User: The target is the probable GTP-binding protein EngB from Acidobacteriota: MLASLRACVADFRQGPREPWPQVAFAGRSNVGKSSLLNALFGQKLAQVSKTPGKTRTLNYYLVNNRCFFVDLPGYGFAAVAKSERESWGRNVTDYIVHEERLKLVVALVDPRVPTSPLDQALLALCREAARPVLVVLTKADALSRGALAAERLRVQRDLQLEDLPLVFSAKSGEGKRELLKAIAERLPTPLFG

The starting design is an 84-residue minibinder: GLREKLEKLKEKLKEALEKLIKAAKNWQRVQEKYKGMELTEASEKELNKAKFEYLRKLLIYLSSAEQVENQIKAVEEDDKRTGR

Predicted structure:
């Protein structure tokens, strides 16, 4: 997999102009989104910033010269200034609704915590905007196999998913191949090859 | 301090709720306007605009509510530490 950071923008309208399909990665702050992205890339491209006062950006990663993986700003925890929560809501909503190249949203959920109303609202937005969603349970290594199976069923029920959510561990690498396959199957052009 | 920040977050939550209620009422009004009618391109556009504006305000409100809850927990943890 060839991957590189192509752009960091405050507004998706300022993003790359190439006609490639986009896969957006969404989730609450600290859900493990940067670790998941780096595991998918096989290298450290995505970094978590804790610097206060900075506007969160959409980070575009060009993958195999064929696709953008788009790292959306995390929601539900505004470590940056309070003024940015309204900008976050506008930017995320406008991107999901208006970016025609967006073909898939990968929604990351921590199975160790109750389902957030923010996770539910994000999925509702994606459904109303007719965006396919893959739900991924992060940090799967933190749960026993039995607990993980139970949480998969709970999250499926809570988010009204047709299929069981995928599982992923950046530490063990569990779920990487399955996630990449699921992403590739939902794109209009081949991700690999 | 922590209590001052909590009061500021509560004020912003109140503002977000007011905007959410206004957007919800507008979406209801537009839905009622076209109830029982065949939709045109123009009416679908109006319905979608109102719907997505409501969903936008909902996301902002829920984020604000979570910030208030987290700040309440921070005040409570500080009170336990200081015997307050």
């Amino acid at each position: 997999m060839l991957a590189s950071l192509r752009a960091c923008v405050a507004d998706f309208r300022q993003g790359p102009r190439e006609p490639w399909p986009q896969v957006a990665f969404a989730g609450r702050s600290n859900v493990g989104k940067s670790s998941l992205l780096n595991a998918l890339f096989g290298q450290k491209l995505a970094q978590v910033s804790k610097t206060p006062g900075k506007t969160r950006t959409l980070n575009y990663y060009l993958v195999n010269n064929r696709c953008f993986f788009v790292d959306l700003p995390g929601y539900g925890f505004a470590a940056v200034a309070k003024s940015e929560r309204e900008s976050w809501g506008r930017n995320v909503t406008d991107y999901i609704v208006h970016e025609e190249r967006l073909k898939l949203v990968v929604a990351l959920v921590d199975p160790r915590v109750p389902t957030s109303p923010l996770d539910q609202a994000l999925l509702a937005l994606c459904r109303e905007a007719a965006r396919p969603v893959l739900v991924v349970l992060t940090k799967a290594d933190a749960l026993s196999r039995g607990a993980l199976a139970a949480e998969r069923l709970r999250v499926q029920r809570d988010l009204q998913l047709e299929d069981l959510p995928l599982v992923f561990s950046a530490k063990s690498g569990e779920g990487k191949r399955e996630l990449l396959k699921a992403i590739a199957e939902r794109l209009p052009t081949p991700l690999f090859g | 301090g922590l209590r001052e920040k909590l009061e500021k977050l509560k004020e912003k939550l109140k503002e977000a709720l007011e905007k959410l209620i206004k957007a919800a009422k507008n979406w209801q009004r537009v839905q009622e306007k076209y109830k029982g009618m065949e939709l045109t391109e123009a009416s679908e556009k109006e319905l979608n605009k109102a719907k997505f504006e409501y969903l936008r305000k909902l996301l902002i409100y829920l984020s604000s509510a979570e910030q208030v809850e987290n700040q309440i927990k921070a005040v409570e943890e500080d009170d336990k530490r200081t015997g307050r």

How does it sit on the target?

Expert: Mainly through its second helix. Binder F52, L55, L59 and L62 lie along a largely hydrophobic surface that includes target W88, V97, L118, A121 and L125. Binder K51, R56 and E66 form salt bridges with target E128, D94 and R28, respectively. All structures and binding outcomes here are computed, with nothing measured in a lab.

User: What would you anticipate for binding with L59M+I60T+S64A in the binder?

Expert: A predicted decline. In the starting design, L59 rests against target W88 and A121, I60 against target G89, and S64 hydrogen-bonds to target R85. The candidate has no reliable placement, so its contacts are unknown, and no single substitution can be blamed.

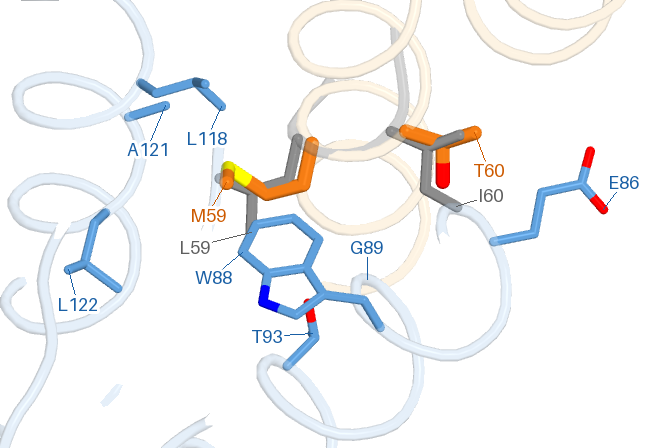
L59M+I60T overlaid on the earlier pose near target W88, G89 and A121, with old side chains gray, new ones orange and target residues blue. Each close-up shows one of several predicted models, with close polar atoms joined by dashes; the discussion ignores those that don't recur across predictions.

User: True or false: with K51E, the binder binds less well than the starting design.

Expert: True, it is predicted to bind less well. K51 leans on target E128 and pairs with its charge. The candidate's position is uncertain, but replacing that attraction with repulsion between two acids is a likely cause.

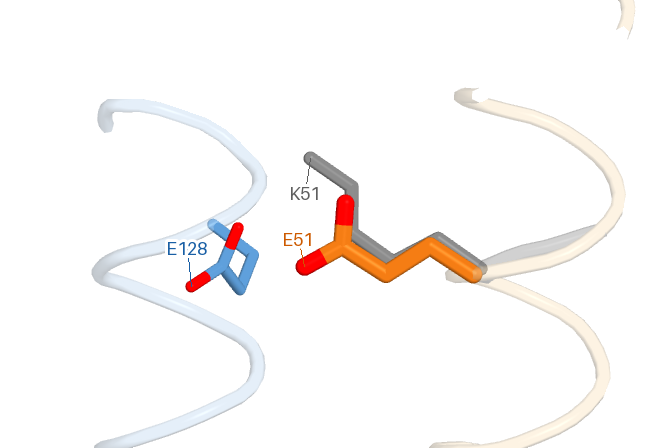
K51E overlaid on the earlier pose beside target E128.

User: What happens to affinity with K5D?

Expert: Predicted affinity holds about steady. Neither residue makes lasting contact with the target from this spot on the first helix. Binder S64 loses its hydrogen bond to target R85 at no evident cost. The starting design remains the current lead.

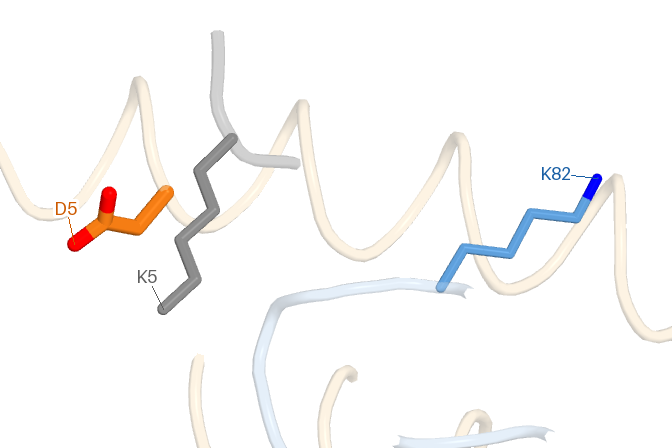
K5D shown with target K82.

User: Tighter or looser binding after R56Y?

Expert: Looser, by prediction. R56 lies against target R90 and T93 and bridges to D94. No dependable pose emerges with tyrosine, whose bulky, uncharged ring may suit this polar patch poorly.

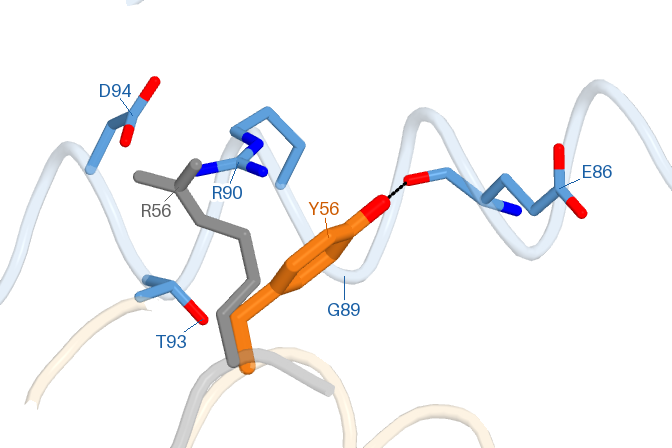
R56Y near target R90, T93 and D94.

User: Does binding go down after F52Y?

Expert: Yes, it is expected to go down. F52 nestles among target V97, L125, E128 and A129. The candidate cannot be placed with confidence, but the added hydroxyl may be costly to bury in a mostly nonpolar site.

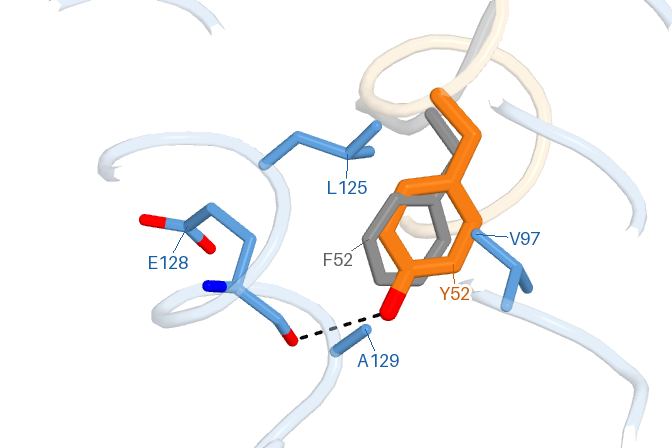
F52Y among target V97, L125, E128 and A129.

User: Is S63W an upgrade over the current lead?

Expert: Yes, a large predicted upgrade. Serine only grazes target G76, W88 and L118. Tryptophan presses against those and target Y75, V80 and R85, and hydrogen-bonds to the F77 backbone, apparently filling a pocket that serine leaves vacant.

Elsewhere, binder E15 gains a salt bridge to target K82, binder L59 reaches target L122, and binder Q67 replaces S64 in hydrogen-bonding to target R85. Binder K12 also loses its like-charge contact with that arginine. This candidate becomes the current lead.

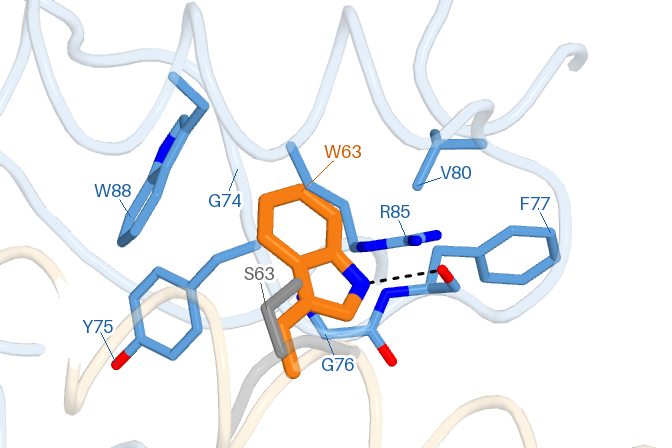
S63W among target Y75, G76, F77, V80, R85 and W88.

User: What outcome would you expect from R56M?

Expert: A steep decline in predicted binding. In the current lead, R56 touches target G89, R90 and T93 and pairs with D94. Methionine has length but no charge, which may matter on so polar a surface, though there is no trustworthy pose to inspect.

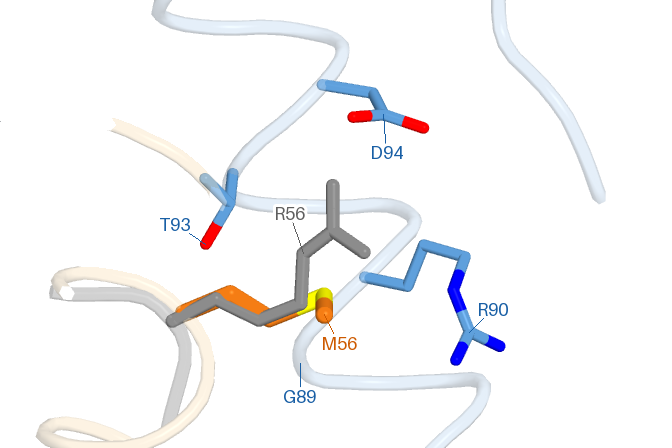
R56M near target G89, R90, T93 and D94.

User: True or false: R56E weakens binding relative to the current lead.

Expert: False, it is predicted to bind better. Glutamate keeps the contacts with target G89, R90 and T93 while giving up the D94 salt bridge, so that bridge is dispensable. The positive charge of target R90 may favor an acid, but no new salt bridge appears to explain the gain. R56E joins S63W in the current lead.

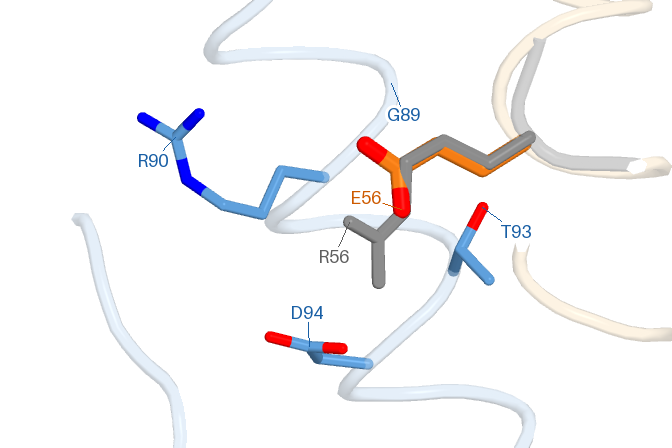
R56E near target G89, R90, T93 and D94.

User: How does affinity respond to K12D+L62Y+S64Y?

Expert: Computed affinity falls. Binder position 12 trades a like-charge contact with target K82 for a salt bridge to R85. Y62 keeps leucine's contacts with target P117 and L118 and adds A121, while Y64 stays against target R85 and adds a hydrogen bond.

However, binder I60 loses touch with target R85, and binder Q67 loses a hydrogen bond to the target V80 backbone. The larger rings may unsettle their neighbors, but the substitutions' effects cannot be separated. None is kept.

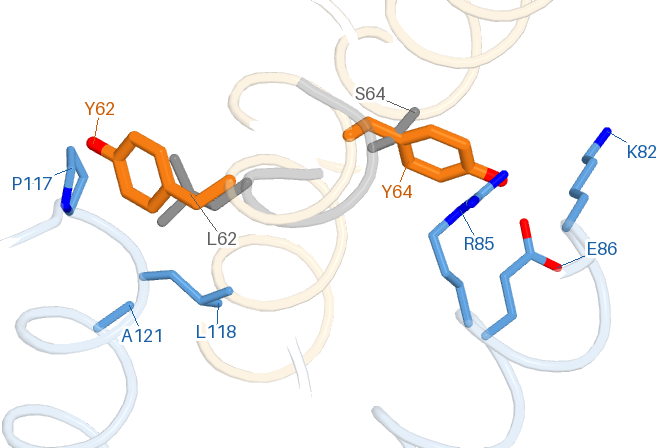
L62Y+S64Y near target R85, P117, L118 and A121.

User: Tighter or looser with E66V?

Expert: Much looser, as modelled. E66 forms a salt bridge with target R28, whereas valine touches target L118 instead. New hydrogen bonds from binder S64 to target R85 and from binder Q67 to the target F77 backbone do not compensate, suggesting that the charge pair is an important anchor.

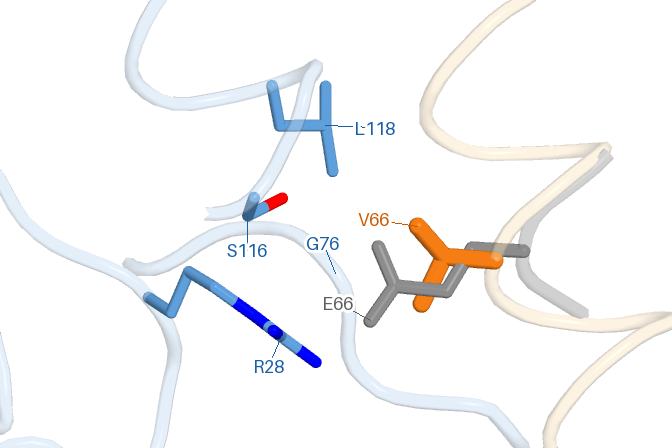
E66V near target R28, G76, S116 and L118.

User: Does E56L bring binding down?

Expert: Yes, predicted binding drops sharply. Leucine meets target G89, R90 and T93 just as glutamate does, although binder I60 loses its contacts with target R85 and G89. Taken with tyrosine and methionine, this suggests that the site prefers a charged, well-hydrated side chain to a hydrophobic one.

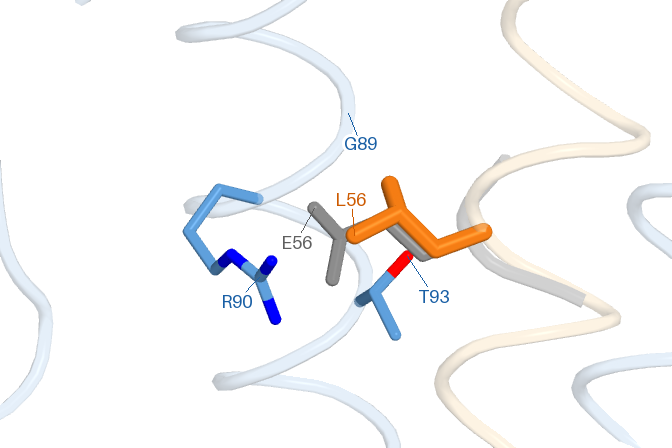
E56L beside target G89, R90 and T93.

User: Would W63F be an upgrade?

Expert: No, it is a predicted downgrade. Phenylalanine retains much of the pocket and touches target F77, but loses tryptophan's contact with target V80 and its hydrogen bond to the F77 backbone. The smaller ring, which lacks an NH donor, probably fits less completely.

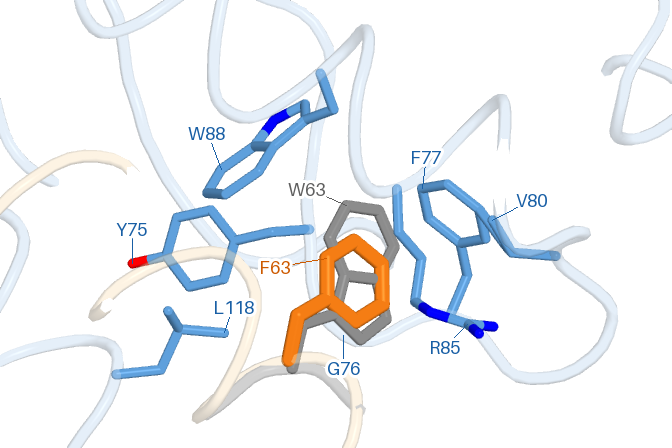
W63F among target Y75, F77, V80, W88 and L118.

User: What would you anticipate from L59V+W63F+S64W?

Expert: A large predicted decline. V59 still meets target W88 and A121 but exchanges L122 for T93. F63 holds only target Y75, R85 and W88, while W64 extends from target R85 to E86. Binder E15 also loses its salt bridge to target K82. The drop exceeds that of W63F alone, so one or both of the other substitutions probably add to the cost.

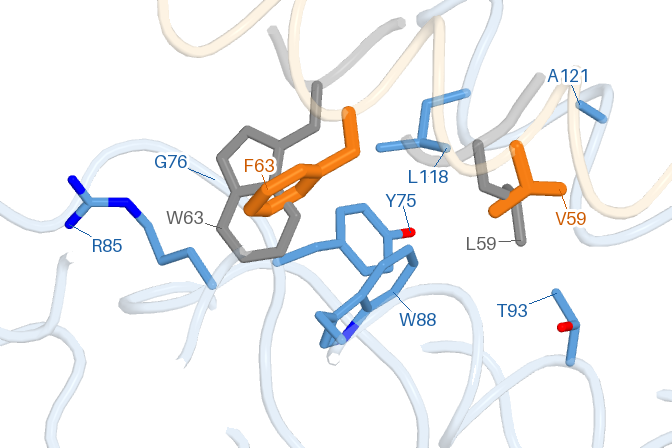
L59V+W63F near target Y75, W88, T93 and A121.

User: True or false: with W63M, binding falls short of the current lead.

Expert: True, according to the prediction. Methionine reaches target R85, W88 and L118 but gives up the loop contacts at Y75, G76, F77 and V80. A slender, flexible chain seems a poor replacement for the broad indole ring, and W63 stays.

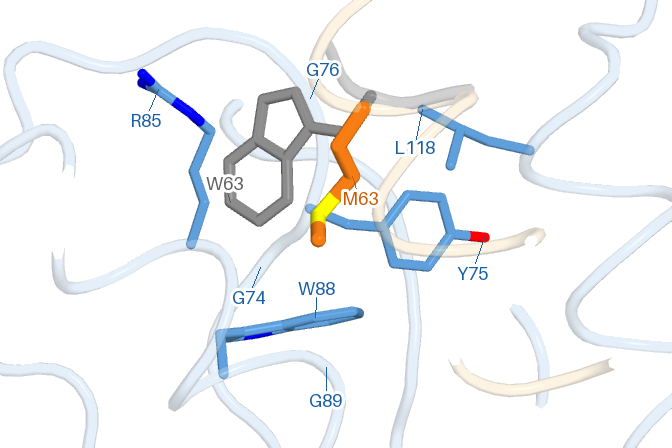
W63M among target Y75, G76, R85, W88 and L118.

User: What happens to affinity with K5F+K12E+L58R?

Expert: Predicted affinity rises. E12 stays against target K82, removing lysine's like-charge pairing, and gains a salt bridge to target R85. F5, like K5, has no consistent target contact, and R58 only brushes target A121, where leucine rests more firmly. Binder Q67 also picks up target A79.

K12E offers the clearest chemical explanation, but it is not isolated, and the candidate containing K12D makes the same bridge yet fares worse. All three substitutions enter the current lead.

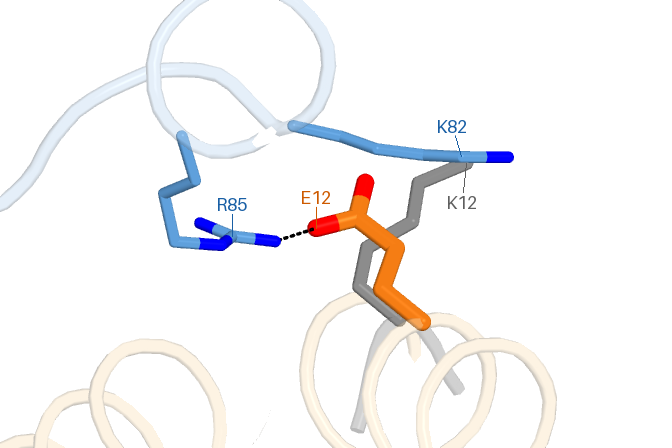
K12E beside target K82 and R85.

User: Tighter or looser after L9Y?

Expert: Neither, really, in the prediction. Leucine skims target R85 and tyrosine skims target A79, so the position looks peripheral. Binder Q67 stops packing against target R85, with little apparent effect. The current lead keeps L9.

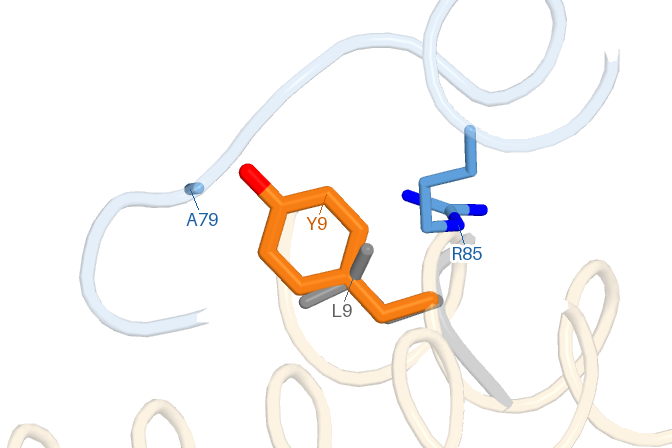
L9Y near target A79 and R85.

User: Which design ranks best overall?

Expert: The one carrying K5F+K12E+R56E+L58R+S63W. It has a confidently modelled interface and is predicted to bind far better than the starting design.

Its sequence is: GLREFLEKLKEELKEALEKLIKAAKNWQRVQEKYKGMELTEASEKELNKAKFEYLEKRLIYLWSAEQVENQIKAVEEDDKRTGR

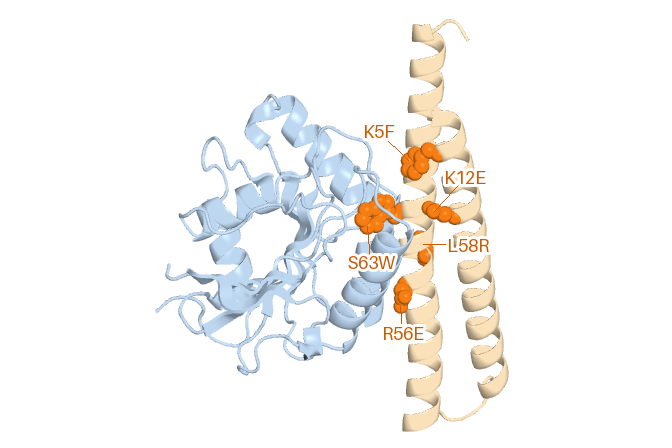
The whole final complex, with the target pale blue, the binder pale orange and side chains that differ from the start as orange spheres.

User: What does this target want from a binder?

Expert: The predictions favor a helix with a hydrophobic face bordered by charges. At binder position 63, tryptophan does better than serine, phenylalanine or methionine, reaching from target W88 and L118 to the loop around Y75. Binder F52, L55, L59, I60 and L62 complete that face, though of these only F52 is varied alone.

Around it, they favor a positive binder K51 opposite target E128, an acidic binder E66 opposite target R28, and a charged residue at binder position 56, preferably glutamate. The best design also sets binder E12 and E15 against target R85 and K82, and binder Q67 against target V80 and R85, although their separate contributions are unknown.

The predictions argue against adding a hydroxyl at binder position 52, reversing the charge at 51, placing hydrophobic residues at 56 or 66, or shrinking 63. Bulky aromatics at 62 and 64 deserve caution, since they appear only in combinations with weaker predicted binding, even where they add contacts.